Interviewer: What surface of the target does this antibody Fv cover?

Designer: A patch of helices and adjoining loops on a winged helix family transcriptional regulator from Helicobacter pylori, with hydrophobic side chains among charged ones. Every structure here is computed, and each change in binding is a prediction of interface quality, not a measurement.

Interviewer: The target sequence is: MNVKGKKEILAPKTAQLLEYFLEHKGQIISSQALENNLWEQAIDDSTLRTYIKVLRKLLGKDCIETHKGVGYRFNPL

The starting Fv is: VH: EVQLVESGGGLVQPGGSLRLSCAASGFTISYYQMHWVRQSPGKGLEWVARILPIASIARYADSVKGRFTISADTSKNTAYLQMNSLRAEDTAIYYCSRAMDMDVIVPQYWGQGTLVTVSS VL: DIQMTQSPILLSASVGDRVTITCRASQDIDDDLAWYQQRTNGSPRLLIYSASNLQSGVPSRFSGSRSGTDFTLTISSLQPEDEADYYCQQYESDPYTFGAGTKVEIK

Co-folded model of the target and the binder:
Amino acid sequence: MNVKGKKEILAPKTAQLLEYFLEHKGQIISSQALENNLWEQAIDDSTLRTYIKVLRKLLGKDCIETHKGVGYRFNPL
Amino acid sequence: EVQLVESGGGLVQPGGSLRLSCAASGFTISYYQMHWVRQSPGKGLEWVARILPIASIARYADSVKGRFTISADTSKNTAYLQMNSLRAEDTAIYYCSRAMDMDVIVPQYWGQGTLVTVSS
Amino acid sequence: DIQMTQSPILLSASVGDRVTITCRASQDIDDDLAWYQQRTNGSPRLLIYSASNLQSGVPSRFSGSRSGTDFTLTISSLQPEDEADYYCQQYESDPYTFGAGTKVEIK
């Protein structure tokens, strides 16, 4: 199945993570919720942090807040 | 194959306006960082603006803030640069560029450019 | 803004020479440094990304390296088709500044 009129492109985790944040703007999302909703198998927190680093470069560093011990919040304003 | 085609350049008087287009093919622009970069003999290559279309998040060089607006229309697979209050120093070849990948944001793909001349 | 100080401005060398172009960043940019080639009347062409990663389709005589905030593009054996302008660009933080460029001439 082609997404957006091209050959099927598997959504990379960065795109999935971005879409999840866009759907939950302004909400603090726990690290565990992010991991459970986007990966079907257990991952370590360092994997999630790598994708958050990529998103910060993509969006601007101020768009994603770290809430230490809790999770992250997407605030594009 | 990834292709970017710039258009909309031309001759305009100082204080005037112009809209550049970057028509993309071979990919869908929604998830890719899109850039405008300009080049002039006096200033070389100068980054102008970037947008991530799906999030509608844009960033600008200080020299163009308040005068230029980058935008994208995902239904037309096209990025735009609206240039207002043009000045002589805005005279340049304007390139559109796309990041290498969704995750690897280095500008890799470049169009052929469109010439903007701001002169009385 | 991060300044990218590129040197030399002009480099004249013979076919077969090893040539080196340097960019220094005014602050830490991690490995977020690219090198571009631009031939007369051409658009920029990506050679190196992430300081040292060779882009697909670029000849292996091109290489990049980093020491702190100093970045180097090396052409191990200069070829006639390498006559061009070369630019570095940082993409660590906005604005994504370029170096002023290096013109490489074959003498």
């Amino acid at each position: 199945m082609n997404v957006k009129g091209k050959k099927e492109i598997l959504a990379p985790k960065t795109a999935q993570l971005l879409e999840y944040f866009l759907e939950h703007k302004g909400q603090i999302i726990s690290s565990q919720a992010l991991e459970n909703n986007l990966w079907e198998q257990a991952i370590d927190d360092s994997t999630l942090r790598t994708y958050i680093k990529v998103l910060r470069k993509l969006l601007g560093k101020d768009c994603i807040e770290t809430h230490k011990g809790v999770g992250y919040r997407f605030n594009p304003l | 194959e990834v292709q970017l085609v710039e258009s909309g350049g031309g001759l305009v008087q100082p204080g005037g306006s112009l809209r550049l287009s970057c028509a993309a093919s071979g990919f869908t622009i929604s998830y890719y960082q899109m850039h405008w970069v300009r080049q002039s003999p006096g200033k070389g290559l100068e980054w102008v603006a970037r947008i991530l279309p799906i999030a509608s998040i844009a960033r600008y060089a200080d020299s163009v803030k308040g005068r230029f607006t980058i935008s994208a229309d995902t239904s037309k697979n096209t990025a735009y640069l609206q240039m207002n209050s043009l000045r002589a120093e805005d005279t340049a070849i304007y390139y559109c560029s796309r990041a290498m990948d969704m995750d690897v944001i280095v500008p890799q793909y470049w169009g052929q450019g469109t010439l903007v001349t701001v002169s009385s | 803004d991060i300044q990218m100080t590129q040197s030399p401005i002009l480099l004249s060398a013979s076919v077969g020479d090893r040539v080196t172009i340097t960019c220094r960043a005014s602050q830490d940019i991690d490995d977020d440094l690219a090198w571009y080639q631009q031939r007369t009347n051409g658009s920029p062409r990506l050679l190196i990304y992430s300081a040292s990663n060779l882009q697909s389709g670029v000849p292996s005589r091109f290489s990049g390296s980093r020491s702190g905030t100093d970045f180097t593009l090396t052409i191990s054996s200069l070829q006639p088709e390498d006559e061009a302008d070369y630019y570095c660009q940082q993409y660590e933080s906005d604005p994504y500044t370029f170096g002023a460029g290096t013109k490489v001439e074959i003498k």

Numbering is sequential along each chain. Binder residues are marked heavy or light, and the rest are the target's. What happens with heavy D103Q, in CDR-H3?

Designer: The score is about level. Glutamine keeps the aspartate's hydrogen bond to Thr14 and, being longer, also reaches Val54. That brings no clear benefit, so the starting Fv remains the working design.

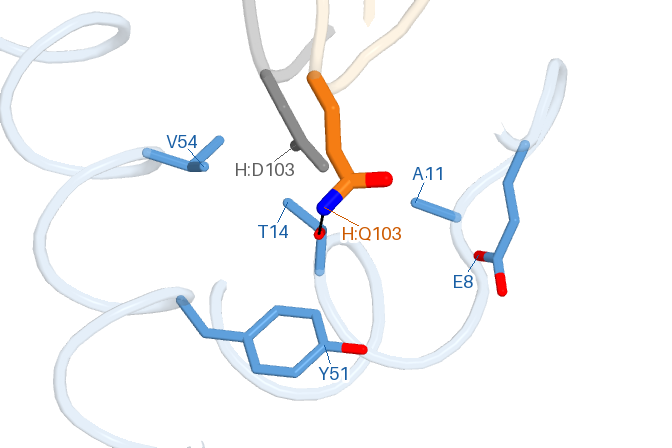
Heavy D103Q near target Ala11, Thr14 and Val54, with the old side chain gray, the new one orange and target residues blue. Only one of the repeated predictions is pictured each time, with dashes for its possible hydrogen bonds; a bond that most other predictions lack is treated as absent in the text.

Interviewer: And heavy I105L, in the same loop?

Designer: Predicted binding is essentially unchanged, and the substitution is set aside. Both hydrophobic isomers rest against Lys57 and Leu58. Elsewhere, heavy Leu52 gains Leu59 while heavy Gln33 loses Leu58, and such trades may cancel.

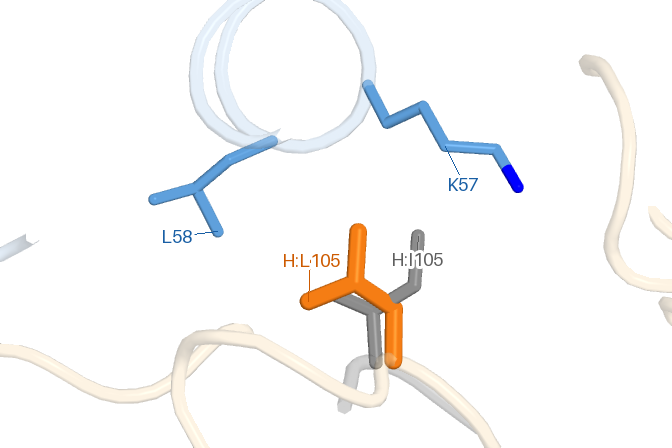
Heavy I105L with target Lys57 and Leu58.

Interviewer: What about heavy Q33Y, in CDR-H1?

Designer: It is predicted to destabilize the complex severely and is dropped. The glutamine lies against Leu58 and hydrogen-bonds to its backbone. With tyrosine, the Fv cannot be placed reliably, so I can only infer that the ring is too bulky here.

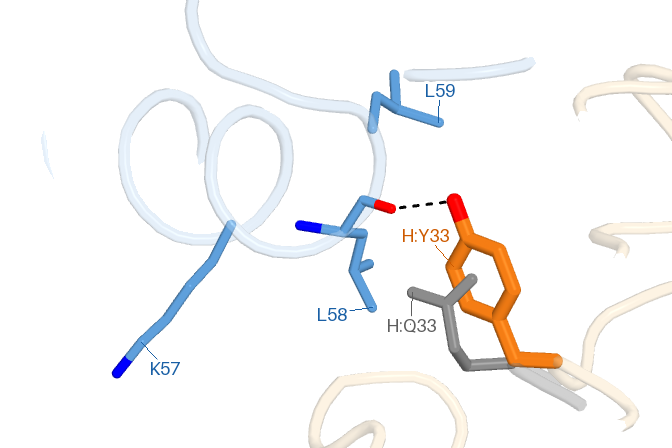
Heavy Q33Y with target Lys57, Leu58 and Leu59.

Interviewer: How does light P95T, in CDR-L3, fare?

Designer: It is predicted to bind more tightly and becomes the working design. Neither residue has a lasting target contact, but neighboring light Asp94 now meets Gly60 and hydrogen-bonds to the Lys61 backbone. Heavy Ile54 also reaches Leu18, while light Glu92 gives up its salt bridge to Lys57. Removing proline's rigid ring may let the loop settle against the target.

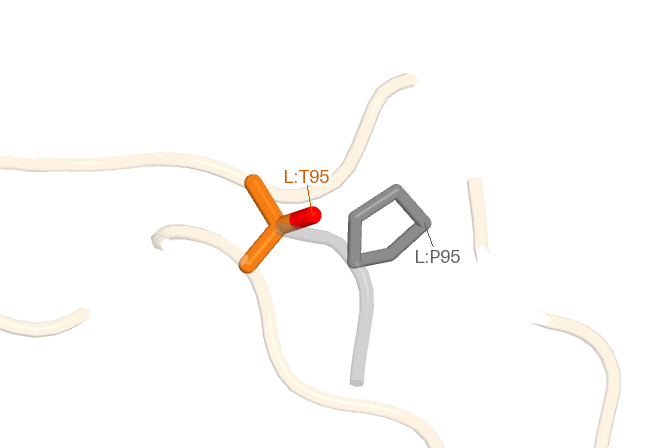
Light P95T, with no target residue close enough to draw.

Interviewer: The next round combines light D32V in CDR-L1, Y49K in the framework and D94Q in CDR-L3.

Designer: That variant is inferior by the score and is not kept. Valine cannot make light Asp32's salt bridge to Lys57. Light Gln94 bonds to the backbone of Lys57 instead of Lys61, and light position 49 has no stable contact either way. The pose moves, and a salt bridge from light Glu92 to Lys61 disappears. Lost charge pairing is a plausible cause, but no substitution is isolated.

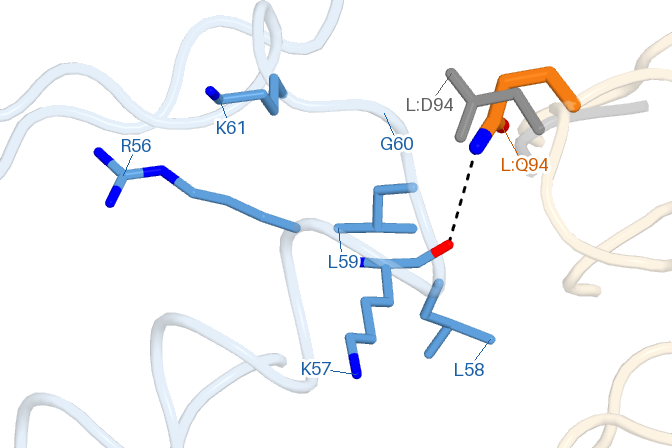
Light D94Q with target Lys57, Gly60 and Lys61.

Interviewer: What about heavy Y32L, in CDR-H1, together with heavy D103Q and I105L?

Designer: The set is predicted to stabilize the complex, and all three enter the working design. Heavy Gln103 sits against Val54, which the aspartate only grazes. Heavy Leu105 keeps Lys57 and Leu58, and heavy position 32 has no persistent contact before or after. Heavy Tyr31 gains Leu18 and heavy Met102 gains Thr14 and Ala15, suggesting a closer fit along that helix despite losses in CDR-H2. The CDR-H3 substitutions are each neutral in the starting Fv, but the background now differs, so Y32L cannot simply take the credit.

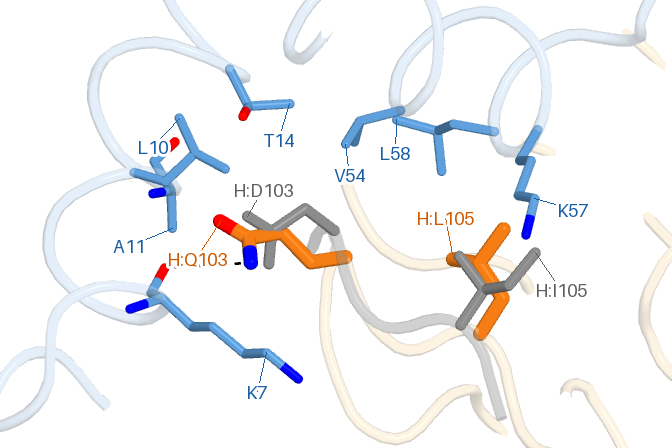
Heavy D103Q and I105L with target Thr14, Val54, Lys57 and Leu58.

Interviewer: And light Q55L, in CDR-L2?

Designer: Binding is predicted to be weaker, so the glutamine stays. Neither side chain engages the target steadily, yet heavy Gln33 and heavy Arg50 both lose hydrogen bonds to the Leu58 backbone. The effect looks indirect, and the contacts don't show how it arises.

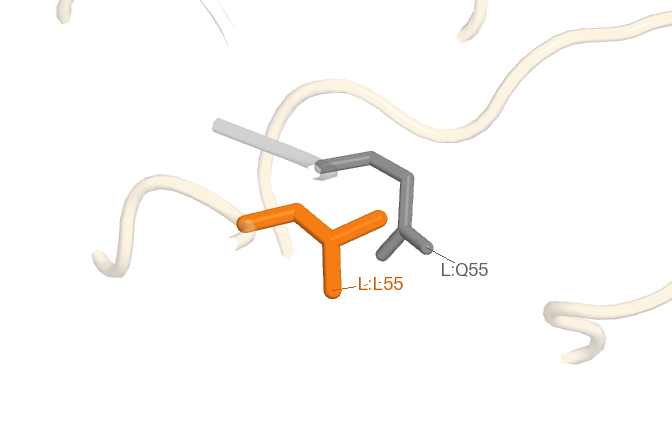
Light Q55L, with no target residue within drawing range.

Interviewer: What does heavy R50Q do in CDR-H2?

Designer: It is inferior by the score and is discarded. Arginine hydrogen-bonds to the Leu58 backbone, whereas the shorter glutamine finds no regular partner. Heavy Gln33 loses its bond there too, heavy Ile57 leaves Phe74, and light Asp94 leaves Gly60. The arginine may help seat its neighbors.

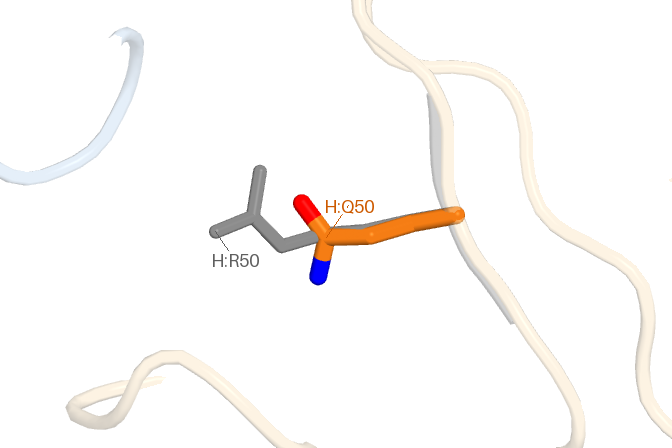
Heavy R50Q, with the old binder overlaid on the new pose and no target residue near enough to draw.

Interviewer: Now take heavy I57T in CDR-H2, with light D30N in CDR-L1 and light D94A.

Designer: Together they are predicted to bind far more weakly, and none is kept. Heavy Ile57 nestles among Leu59, Cys63, Phe74 and Pro76, while the smaller, polar threonine reaches only Leu59 and Cys63. Light Ala94 loses Gly60 and Lys61, light Glu92 also lets go of Lys61, and light Asn30 loses a marginal touch with Lys53. Both hydrophobic and polar contacts suffer, so the blame cannot be apportioned.

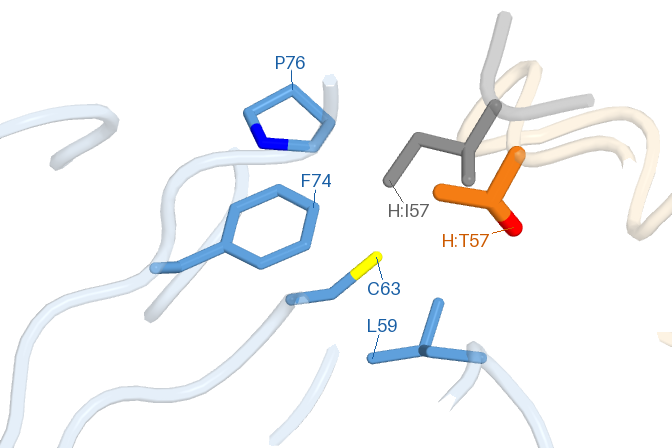
Heavy I57T with target Leu59, Cys63, Phe74 and Pro76.

Interviewer: How about heavy Q33R, I57V and L105F?

Designer: This combination is far inferior by the score and is dropped. Heavy Arg33 keeps the Leu58 backbone bond and adds Lys57, heavy Phe105 retains leucine's partners, and heavy Val57 no longer reaches Pro76. The pose shifts, pulling heavy Ile54 off Leu22 and bringing light Asp94 near the like-charged Asp62. The larger side chains may displace the Fv, though that is untested individually.

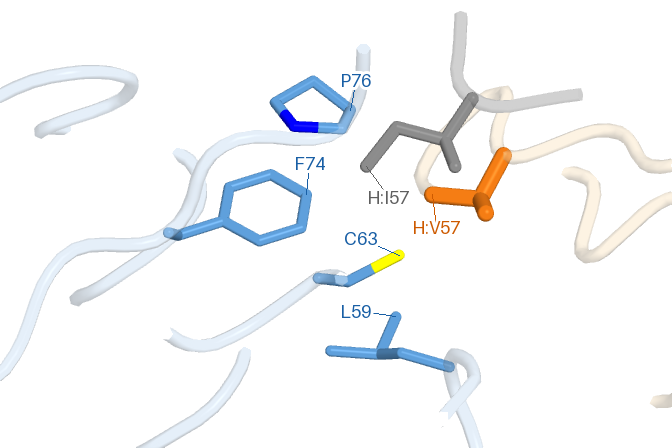
Heavy I57V with target Leu59, Cys63, Phe74 and Pro76.

Interviewer: And heavy L105E with light D30G and D94R?

Designer: They are predicted to destabilize the complex greatly, so the working design stands. No trustworthy pose emerges, leaving only the old contacts to reason from. Glutamate would put a charge against Leu58, arginine would bring positive charge toward Lys61, and glycine might loosen a loop that skims Lys53. Any of these could contribute.

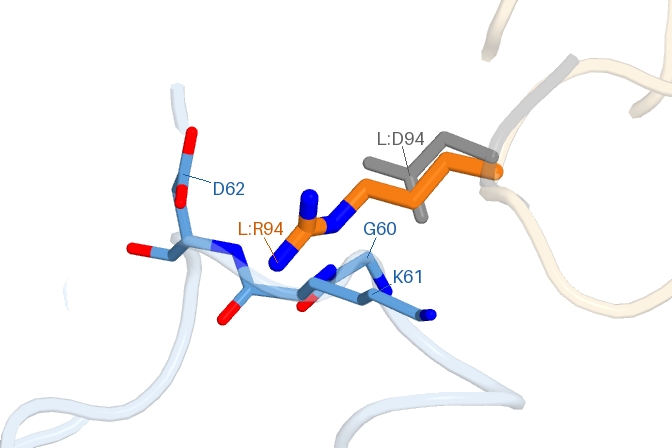
Light D94R, overlaid on the earlier design's pose, with target Gly60, Lys61 and Asp62.

Interviewer: What comes of heavy P107L, in CDR-H3?

Designer: It is superior by the score and joins the working design. Neither residue holds a target contact, but heavy Met102 now reaches Leu58, perhaps because the loop is freer to adjust. Heavy Arg50 loses its Leu58 backbone bond, so that bond alone probably doesn't explain the R50Q result.

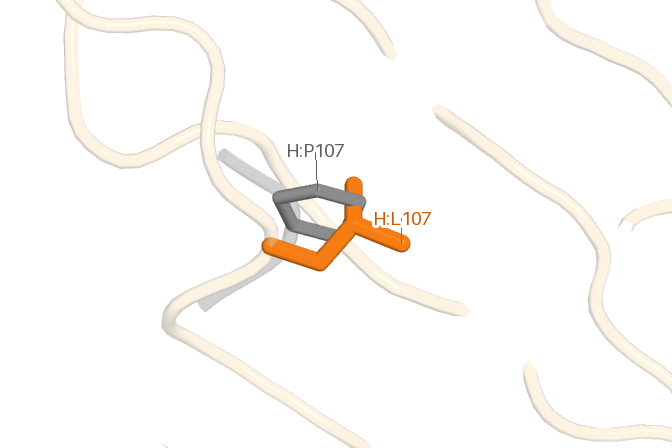
Heavy P107L, with no target residue close enough to show.

Interviewer: What about heavy Y31Q, in CDR-H1, with light Y49W and D94N?

Designer: The variant is predicted to bind more weakly and is set aside. Heavy Gln31 preserves the hydrogen bond to Glu19 but loses the ring's contact with Ala15, Leu18 and Glu19. Light Asn94 keeps the Lys61 backbone bond and replaces likely repulsion from Asp62 with a hydrogen bond. Light position 49 still has no stable contact. I suspect the lost aromatic surface, although this round cannot separate the causes.

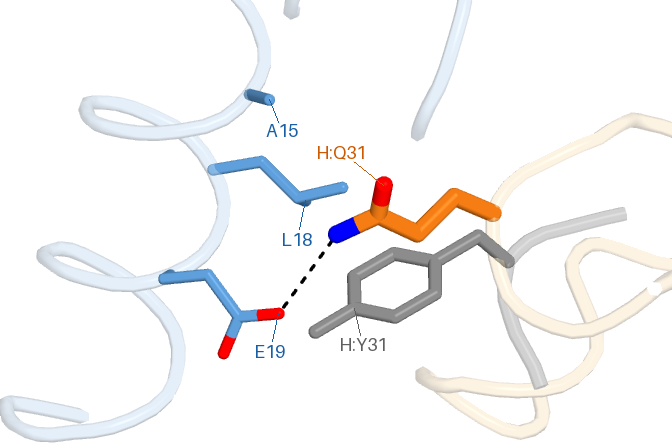
Heavy Y31Q with target Ala15, Leu18 and Glu19.

Interviewer: And heavy L52I and I57L in CDR-H2, plus light Y91A in CDR-L3?

Designer: By the score they are much inferior, and none carries forward. Heavy Ile52 keeps Leu58 and Leu59, heavy Leu57 loses Cys63, and light position 91 only brushes Lys57 either way. Light Glu92 loses its bonds to Lys61, and heavy Gln33 its bond to the Lys57 backbone. The tyrosine may support its loop, or branching may matter in CDR-H2; the contacts don't settle which.

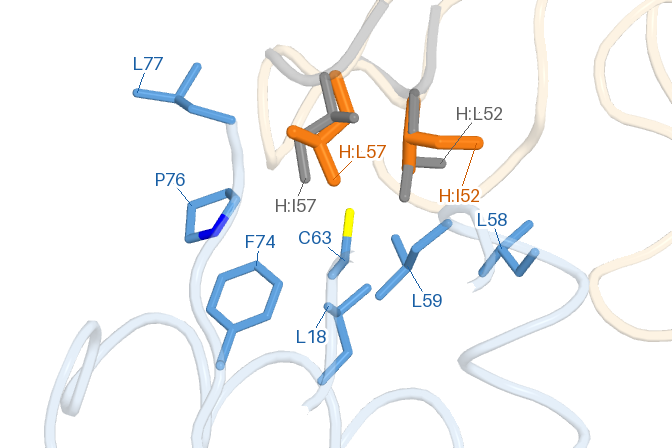
Heavy L52I and I57L with target Leu58, Leu59, Cys63, Phe74 and Pro76.

Interviewer: What does heavy I57R do alone?

Designer: It is predicted to destabilize the complex, so isoleucine stays. Arginine keeps Cys63 but loses Leu59, Phe74 and Pro76. A long, charged side chain seems poorly suited to this hydrophobic cluster.

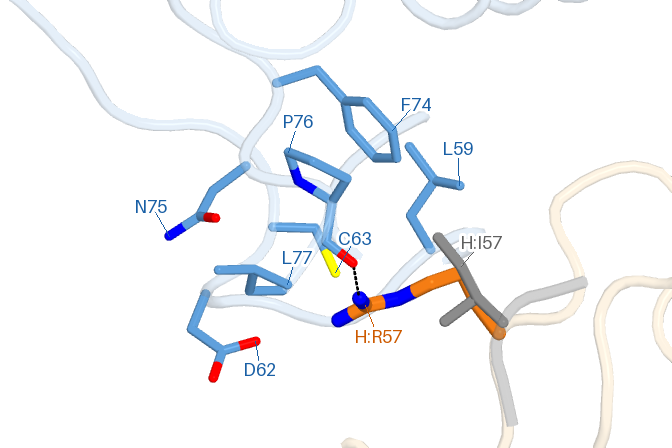
Heavy I57R with target Leu59, Cys63, Phe74 and Pro76.

Interviewer: Which design is best overall?

Designer: The one carrying light P95T and heavy Y32L, D103Q, I105L and P107L. It is predicted to bind far more tightly than the start, with a confidently modelled interface.

Its sequence is: VH: EVQLVESGGGLVQPGGSLRLSCAASGFTISYLQMHWVRQSPGKGLEWVARILPIASIARYADSVKGRFTISADTSKNTAYLQMNSLRAEDTAIYYCSRAMDMQVLVLQYWGQGTLVTVSS VL: DIQMTQSPILLSASVGDRVTITCRASQDIDDDLAWYQQRTNGSPRLLIYSASNLQSGVPSRFSGSRSGTDFTLTISSLQPEDEADYYCQQYESDTYTFGAGTKVEIK

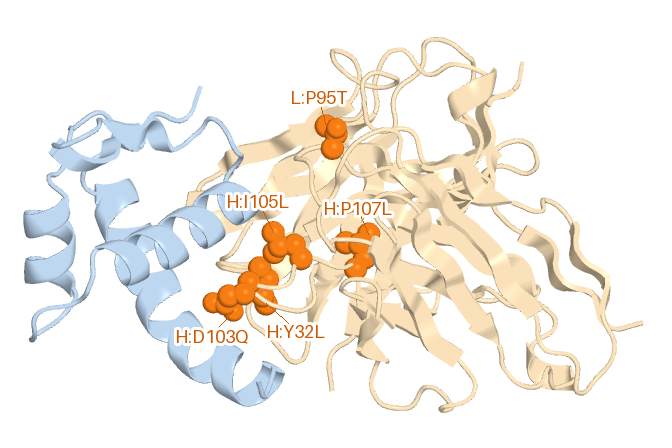
The final complex, with the target pale blue, the binder pale orange and side chains that differ from the start as orange spheres.

Interviewer: So what does this target want from a binder?

Designer: The predictions favor hydrophobic cover around Leu58 from heavy Leu52, Met102 and Leu105, with isoleucine at heavy 57 against Leu59, Cys63, Phe74 and Pro76. Heavy Tyr31 lays a ring across Ala15 and Leu18 while bonding to Glu19, and heavy Gln103 bridges Thr14 and Val54.

The polar contacts come from heavy Gln33 and light Asp94 at the target's backbone, acidic light Asp32 and Glu92 facing Lys57 and Lys61, and heavy Arg59 facing Asp62. Several of these are tested only in combination or not at all.

Behind the interface, the predictions favor threonine at light 95 and leucine at heavy 107 over proline, while keeping heavy Arg50 and light Gln55. They argue against a bulky ring at heavy 33, a charged side chain at heavy 57 and, less certainly, removing the acids that pair with the target's lysines.